Side-chain swaps in an antibody Fv against a KH domain

The target is the KH domain of polyribonucleotide nucleotidyltransferase from Acholeplasma laidlawii.

Target sequence: PKVKMIRINPDKIRDVIGAGGKIITQIIEDHNNVKIDIEQDGRVFIMHTDSAWLNKTAAYIESLVREA

Starting Fv, with heavy chain (HC) and light chain (LC) each numbered sequentially: VH: QVQLVQSGAEVKKPGSSVKVSCKASGYTINSYGTSWVRQAPGQGLEWIGGILAEFNYVNYNAKFQGRVTITVDKSTTTAYMELSSLRSEDTAVYFCARNNGRGSRDGMDVWGQGTTVTVSS VL: DIQMTQSPSSLSASVGDRVTITCKASQSISNDLAWYQQKPGKAPKFLIYAASKLASGVPDRFSGSGSGTDFTLTISSLQPEDFATYFCQQNYSEVLTFGQGTKLEIK

Backbone model:
Amino acid sequence: PKVKMIRINPDKIRDVIGAGGKIITQIIEDHNNVKIDIEQDGRVFIMHTDSAWLNKTAAYIESLVREA
Amino acid sequence: QVQLVQSGAEVKKPGSSVKVSCKASGYTINSYGTSWVRQAPGQGLEWIGGILAEFNYVNYNAKFQGRVTITVDKSTTTAYMELSSLRSEDTAVYFCARNNGRGSRDGMDVWGQGTTVTVSS
Amino acid sequence: DIQMTQSPSSLSASVGDRVTITCKASQSISNDLAWYQQKPGKAPKFLIYAASKLASGVPDRFSGSGSGTDFTLTISSLQPEDFATYFCQQNYSEVLTFGQGTKLEIK
Repeated sequence: PKVKMIRINPDKIRDVIGAGGKIITQIIEDHNNVKIDIEQDGRVFIMHTDSAWLNKTAAYIESLVREA
Repeated sequence: QVQLVQSGAEVKKPGSSVKVSCKASGYTINSYGTSWVRQAPGQGLEWIGGILAEFNYVNYNAKFQGRVTITVDKSTTTAYMELSSLRSEDTAVYFCARNNGRGSRDGMDVWGQGTTVTVSS
Repeated sequence: DIQMTQSPSSLSASVGDRVTITCKASQSISNDLAWYQQKPGKAPKFLIYAASKLASGVPDRFSGSGSGTDFTLTISSLQPEDFATYFCQQNYSEVLTFGQGTKLEIK
């Protein structure tokens, strides 16, 4: 497996997880069952055997937490 | 067989703390959310909080914020709920429950047997 | 917090009756609603999730309906083992809340 790390504002962790985990569960399903670990300091670790899925997931999460 | 077994009954003095354990078997505790719910004598159900261990995410009912800590020990497959600064109104049966999935959206499908906590002076 | 209000608070019914219990949310919760059955001295038992999906092993005389703010649990033909207290629960928000309960007693 390959690993990619991105950083997000810790205050935005809840926007990635969503109420009851709804958002992060959908992200996993939409991104070929990537594994996502989130640390309280805003580090997000994305794991998958295919780097294309890592990059796709990272880009999606970054867009999700980006300010308008 | 999926099962949650909780620690035994506790009698506590006001101002003290209680830590209730919830041992999971028959499933991977990290793959499901875990919730804590209490029920005072003759009363309804009250959600205390929950942990989504897969995502290192804990959320508490605001009523208990500051007094409650929910954790999971993956090596022993055990969830814990610790409630501090106990008062007489904290007297209740405390349940752990497995969420029906990674998150909390689909209810709580497996429940522990309950742990009676009595707070008396 | 989202308040969940059940009606009625209690009811008496006979074996074979059709029973309807309602649950109203203080704001829309889509279909993120579960129902539980609890007998005295026991943990709650999972009945229904996503407003209308029966949990594993639950008899088909139980059904759920509704979305948004108004939800219904129906028991089509009441059996002796169905006398219990029933709770609805929203799982839409970060903070999960239960209705106050409906006690179903034998007439």

All structures and binding outcomes here are computed predictions, with no measured affinities behind them.

1. What does HC F55Y/R105E do to the starting design, our first baseline? Predicted binding is reduced. In the baseline, HC Phe55 rests against target Ile24 and Ile28, and HC Arg105 against target Lys22; the variant cannot be placed reliably. A hydroxyl may suit those nonpolar isoleucines poorly, but the charge reversal could also be responsible.

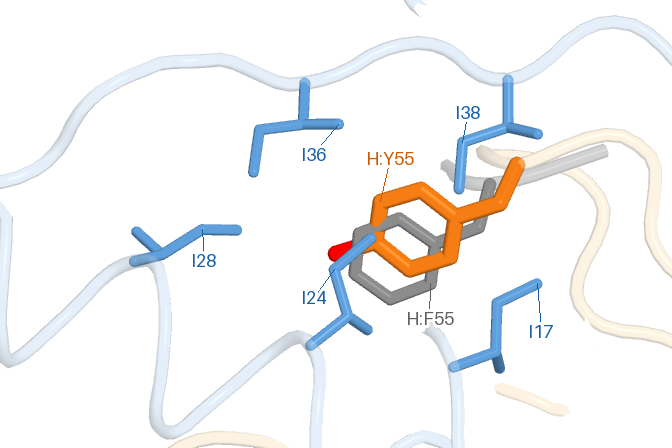
HC F55Y, with the old side chain gray, the new one orange, and target residues including Ile24 and Ile28 blue. The close-ups each come from a single predicted structure, whose polar contacts are dashed; a bond that most other predictions lack is treated as absent in the text.

2. How does HC G103R, in CDR-H3, fare alone? It underperforms in silico. HC Gly103 only grazes target Gly20, and with arginine there is no dependable model of the complex, so contacts cannot tell us why.

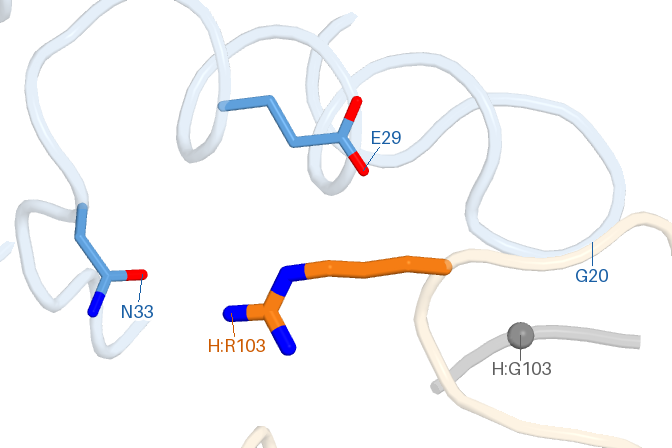
HC G103R laid onto the baseline pose, near target Gly20, Glu29 and Asn33.

3. What about HC G103H together with LC E94T? The pair is predicted to impair binding. Histidine adds bulk near target Gly20, while threonine replaces the CDR-L3 glutamate that lies against target Ala19. The resulting pose is uncertain, and neither swap can be singled out.

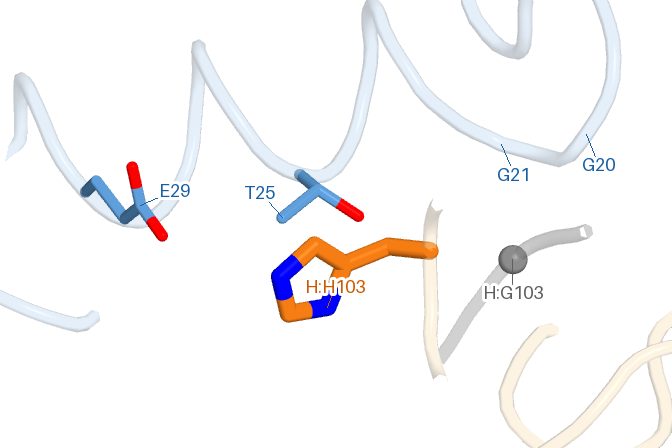
HC G103H beside target Gly20, Gly21, Thr25 and Glu29.

4. Where does HC F55I/R105Y take us? This variant underperforms in silico. Isoleucine keeps HC position 55 nonpolar but trades the flat ring against target Ile24 and Ile28 for a branched chain, and tyrosine removes the positive charge beside target Lys22. No convincing pose emerges to separate their effects.

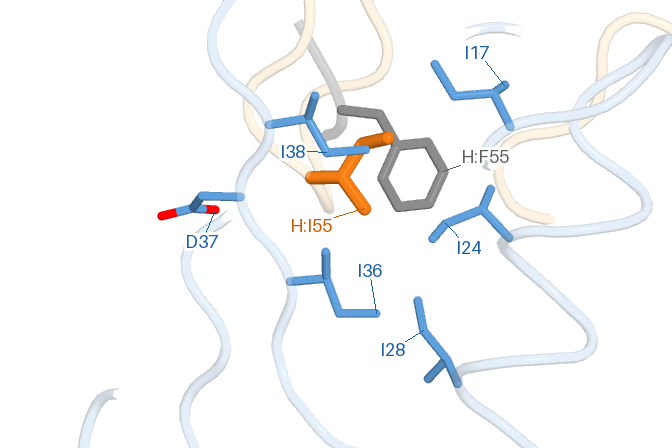
HC F55I among target Ile17, Ile24, Ile28 and Ile38.

5. And if HC F55Y comes with LC E94V? Predicted binding is reduced. The swaps alter the contact points for target Ile24, Ile28 and Ala19, and the Fv has no clear placement. Tyrosine at HC position 55 now appears in two weaker predictions, though each time with another swap.

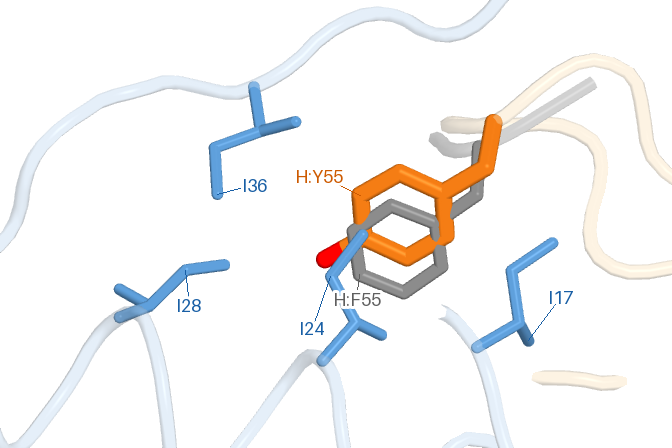
HC F55Y near target Ile17, Ile24, Ile28 and Ile36.

6. What follows from shortening a CDR-H3 side chain with HC R102V? The swap is predicted to impair binding. HC Arg102 merely brushes target Thr25, Ile28 and Asn33, yet valine leaves the pose unresolved. Perhaps reach or charge matters more than these light contacts suggest.

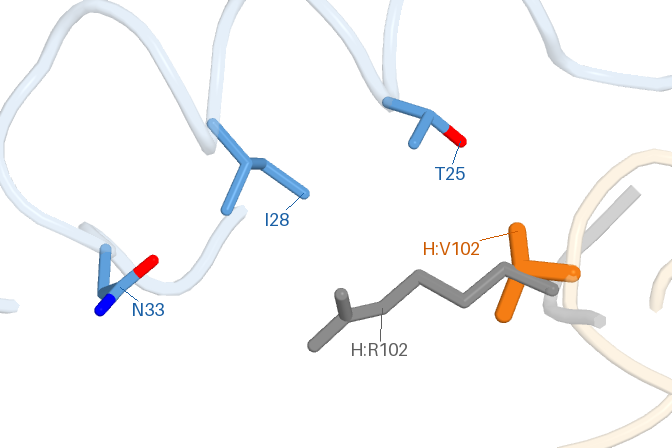
HC R102V with target Thr25, Ile28 and Asn33.

7. What should we expect of HC N99F/G103R? It outperforms the start in silico and becomes the baseline. HC Asn99 has no consistent partner, whereas phenylalanine covers target Ala19 and Gly20, and HC Arg103 gains a backbone hydrogen bond to target Glu29. The pose shifts: HC Leu52 meets target Gly20 and Gly21, and HC Phe55 reaches target Ile17, while HC Ser104 loses its backbone hydrogen bond with target Gly20 and HC Arg105 leaves target Lys22. Only HC N99F separates this from variant 2, suggesting that a ring suits this loop of small target residues. Whether the arginine helps alongside it remains open.

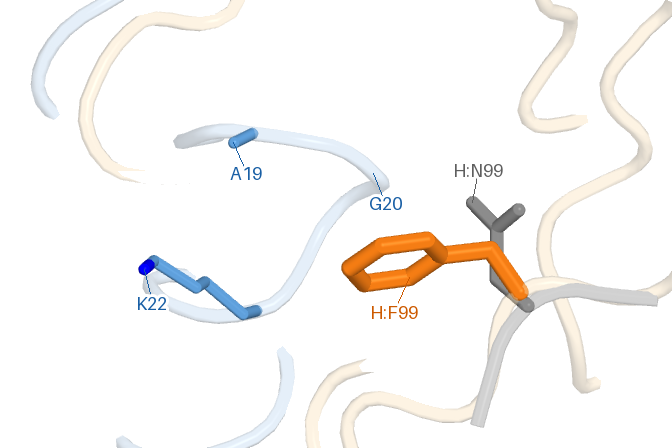
HC N99F by target Ala19, Gly20 and Lys22, with the earlier binder laid onto the variant's pose.

8. How does HC Y57L/S104H compare with this baseline? Predicted binding is reduced. HC Tyr57 spans target Ile13 and Ile17, but leucine reaches only Ile17. HC His104, like the serine, hydrogen-bonds to target Gln26, now through backbone, and also leans on it. Elsewhere, HC Phe55 loses target Ile17 and HC Phe99 loses target Ala19, so thinner nonpolar coverage is a plausible cause.

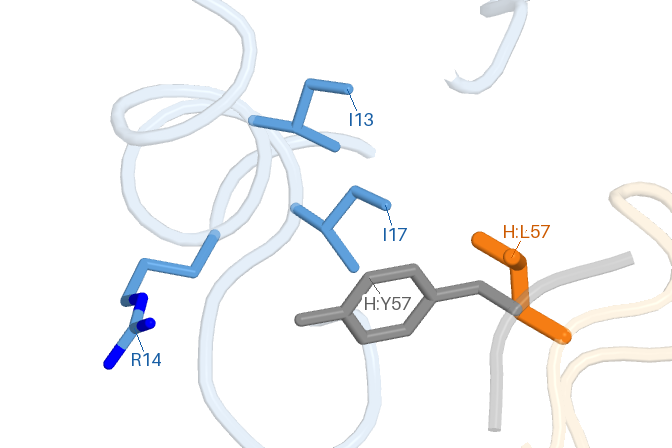
HC Y57L facing target Ile13, Arg14 and Ile17.

9. What happens when a ring gives way to an aliphatic chain in HC F55L? The variant underperforms in silico. Leucine keeps target Ile17 and Ile24 but exchanges Ile28 for Asp37, and HC Leu52 slips off target Gly20. A charged aspartate is probably a poorer partner for a hydrocarbon side chain than isoleucine is.

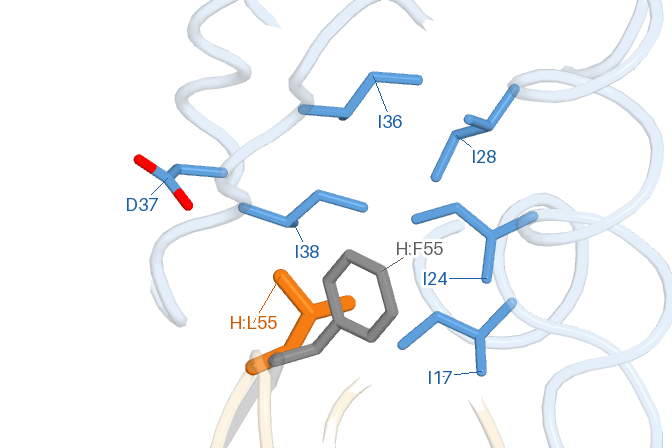
HC F55L amid target Ile17, Ile24, Ile28 and Asp37.

10. What does HC F55Y do by itself? It is predicted to impair binding. Phenylalanine nestles among target Ile17, Ile24 and Ile28, and one added hydroxyl leaves no trustworthy pose. Burying that polar group among side chains that cannot hydrogen-bond is likely costly, which also fits variants 1 and 5.

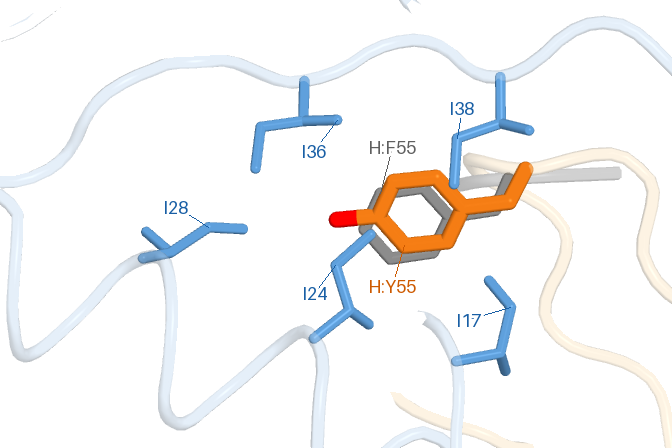
HC F55Y with target Ile17, Ile24, Ile28, Ile36 and Ile38.

11. What difference does one carbon make in HC L52V? Predicted binding is greatly improved, and this variant becomes the baseline. Valine retains leucine's contacts with target Gly20 and Gly21 and adds target Ile17. A shorter side chain, branched nearer the backbone, may let CDR-H2 sit more snugly where the target's helix meets its loop.

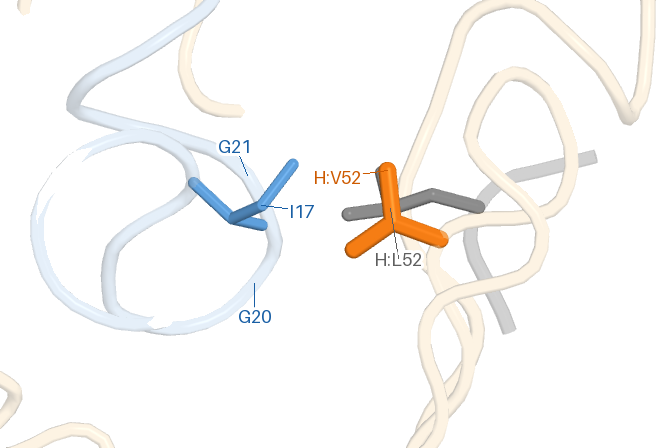
HC L52V next to target Ile17, Gly20 and Gly21.

12. How does the interface respond to HC Y57R/F99Y? Predicted binding is sharply reduced. HC Tyr57 lies across target Ile13, Arg14 and Ile17, and arginine gives up Ile13. HC Tyr99 keeps target Gly20 but loses Ala19, while HC Val52 loses target Ile17. Lost nonpolar packing and a positive charge beside target Arg14 may both contribute.

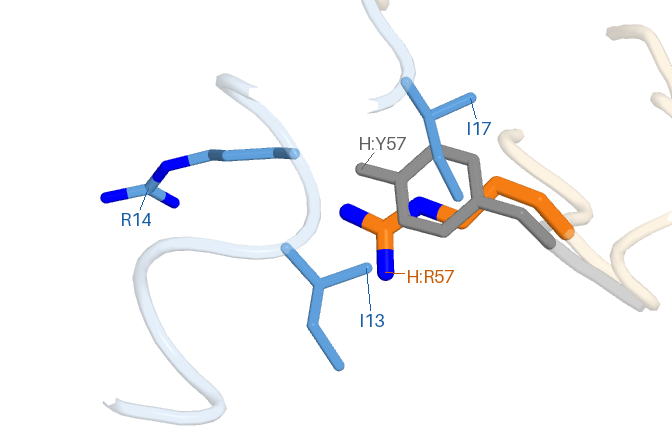
HC Y57R alongside target Ile13, Arg14 and Ile17.

13. What of two histidines, HC D106H and LC N91H? Together they underperform in silico. HC position 106 still rests on target Lys22, and LC position 91 keeps its hydrogen bonding to that lysine, so the contacts offer no explanation. Removing a negative charge beside the lysine is one possibility.

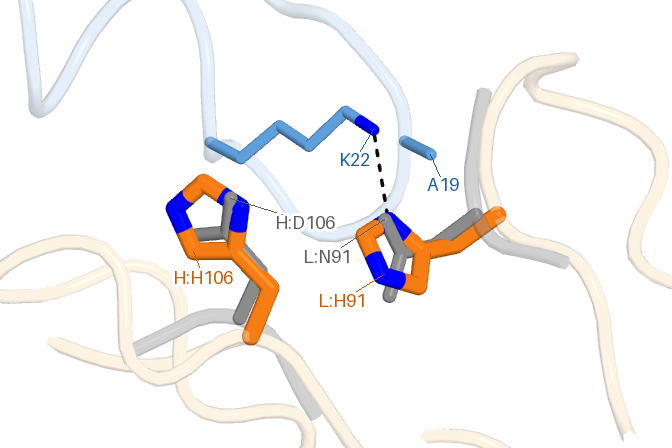
LC N91H and HC D106H with target Ala19 and Lys22.

14. Does HC R102N change the picture? Predicted binding is reduced. Arginine lies against target Thr25, whereas asparagine only skims target Thr25 and Glu29. As with valine in variant 6, a shorter, neutral side chain seems a poor substitute.

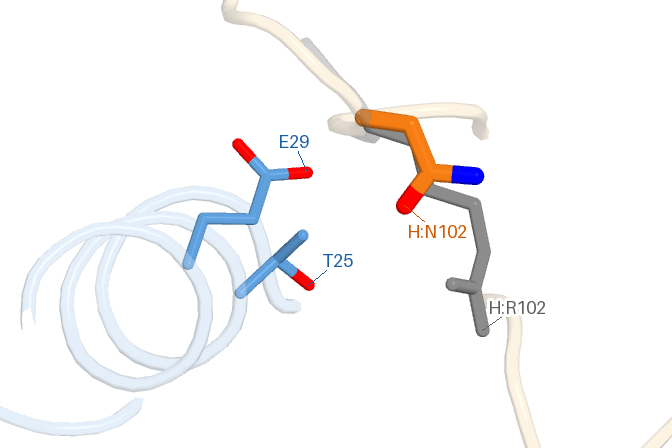
HC R102N near target Thr25 and Glu29.

15. What comes of combining HC G33A with LC N91Y? The combination is predicted to impair binding severely. HC Ala33 presses on target Gly20, which glycine hardly reaches. LC Tyr91 packs against target Lys22, but of asparagine's hydrogen bonds to it only the backbone one survives. HC Val52 loses target Ile17 and Gly20, and HC Phe99 loses target Ala19, suggesting that added bulk displaces useful neighbors.

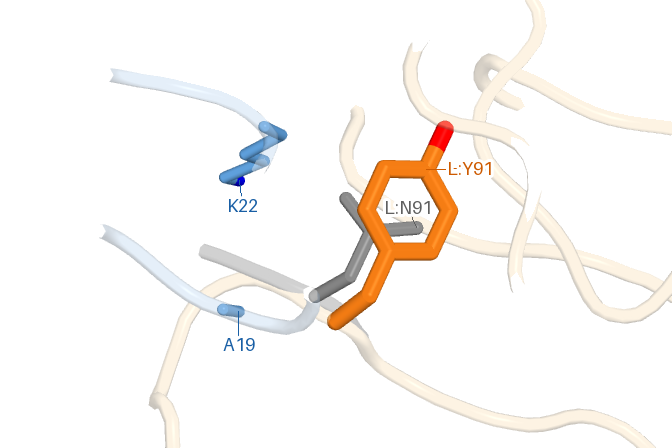
LC N91Y beside target Ala19 and Lys22.

16. How about HC G101A/D106E, which adds a carbon at each position? It underperforms in silico by a wide margin. In the baseline, HC Gly101 sits lightly by target Lys22 and Thr25, and HC Asp106 contacts that lysine; the variant has no reliable pose. Crowding or an altered CDR-H3 shape could be at work.

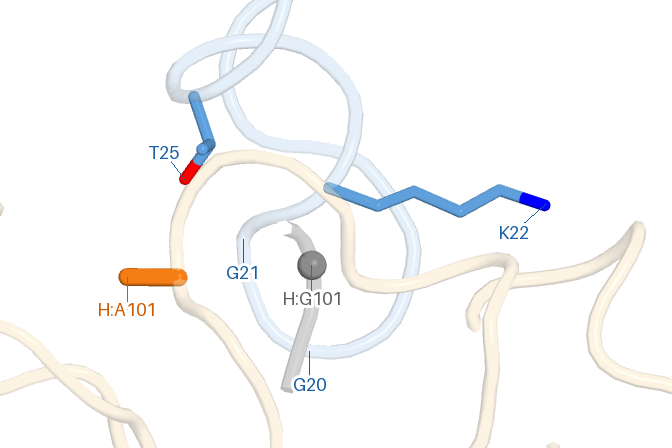
HC G101A laid onto the baseline pose, with target Gly20, Gly21, Lys22 and Thr25.

17. What do two acidic swaps, HC F99E and LC S93D, bring? Predicted binding is greatly reduced. HC Phe99 covers target Ala19 and Gly20, and LC Ser93 just reaches that alanine; with the acids, placement becomes uncertain. Carboxylates probably suit this uncharged patch poorly, although neither is tested alone.

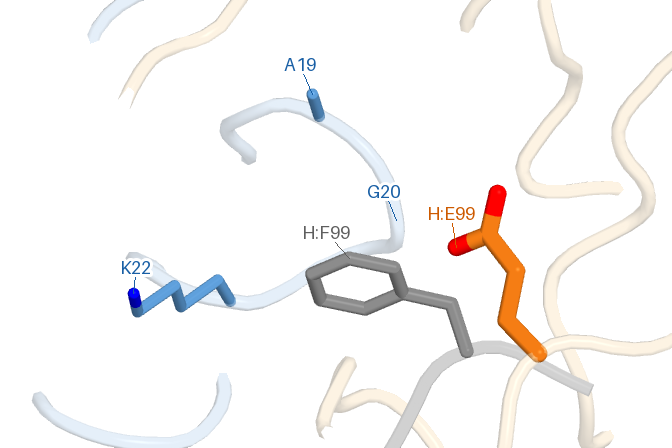
HC F99E by target Ala19, Gly20 and Lys22.

18. What is the effect of HC T34I/S104D? The variant underperforms in silico. HC Ser104 only brushes target Gln26 and Glu29, while aspartate hydrogen-bonds to Gln26. Neither residue at HC position 34 steadily touches the target. HC Val52, however, loses target Ile17, which may outweigh the new bond.

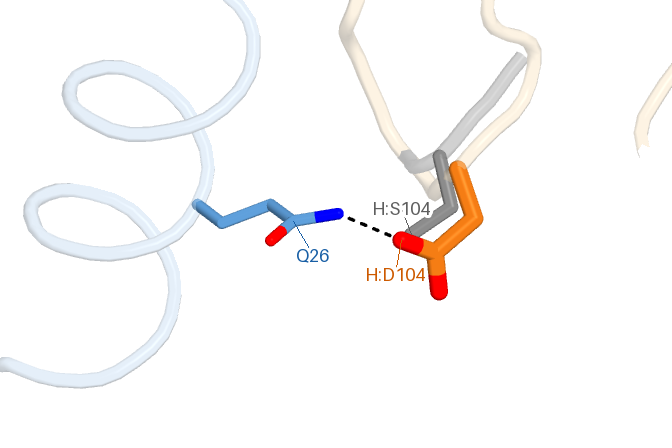
HC S104D with target Gln26.

The best design overall is variant 11, which carries HC L52V/N99F/G103R and far outperforms the start in silico, with a confidently modelled interface.

Its sequence: VH: QVQLVQSGAEVKKPGSSVKVSCKASGYTINSYGTSWVRQAPGQGLEWIGGIVAEFNYVNYNAKFQGRVTITVDKSTTTAYMELSSLRSEDTAVYFCARFNGRRSRDGMDVWGQGTTVTVSS VL: DIQMTQSPSSLSASVGDRVTITCKASQSISNDLAWYQQKPGKAPKFLIYAASKLASGVPDRFSGSGSGTDFTLTISSLQPEDFATYFCQQNYSEVLTFGQGTKLEIK

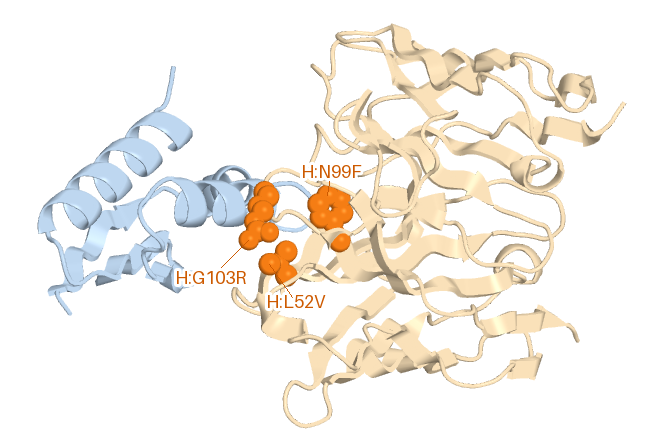
The whole final complex, target pale blue and binder pale orange, with side chains that differ from the start as orange spheres.

So what does this target want? On its isoleucine-rich surface, the predictions favor aromatic rings: HC Phe55 against target Ile17, Ile24 and Ile38, and HC Tyr57 across target Ile13, Arg14 and Ile17. At the adjoining loop they favor close nonpolar packing, with compact HC Val52 joining target Ile17 to Gly20 and Gly21, and HC Phe99 covering target Ala19 and Gly20.

Around that core, the models favor polar side chains. Target Lys22 takes a salt bridge from LC Asp32, hydrogen bonds from LC Asn91 and packing from HC Asp106. Long HC Arg102 reaches target Thr25, HC Arg103 makes a backbone hydrogen bond to target Glu29, and LC Glu94 rests on target Arg14.

The predictions argue against adding a hydroxyl or removing the ring at HC position 55, and against shortening HC Arg102. Less certainly, since those swaps come in pairs, they disfavor replacing HC Tyr57, making HC position 99 polar, and adding bulk at HC positions 33, 101 and 106 or LC position 91, around target Gly20 and Lys22.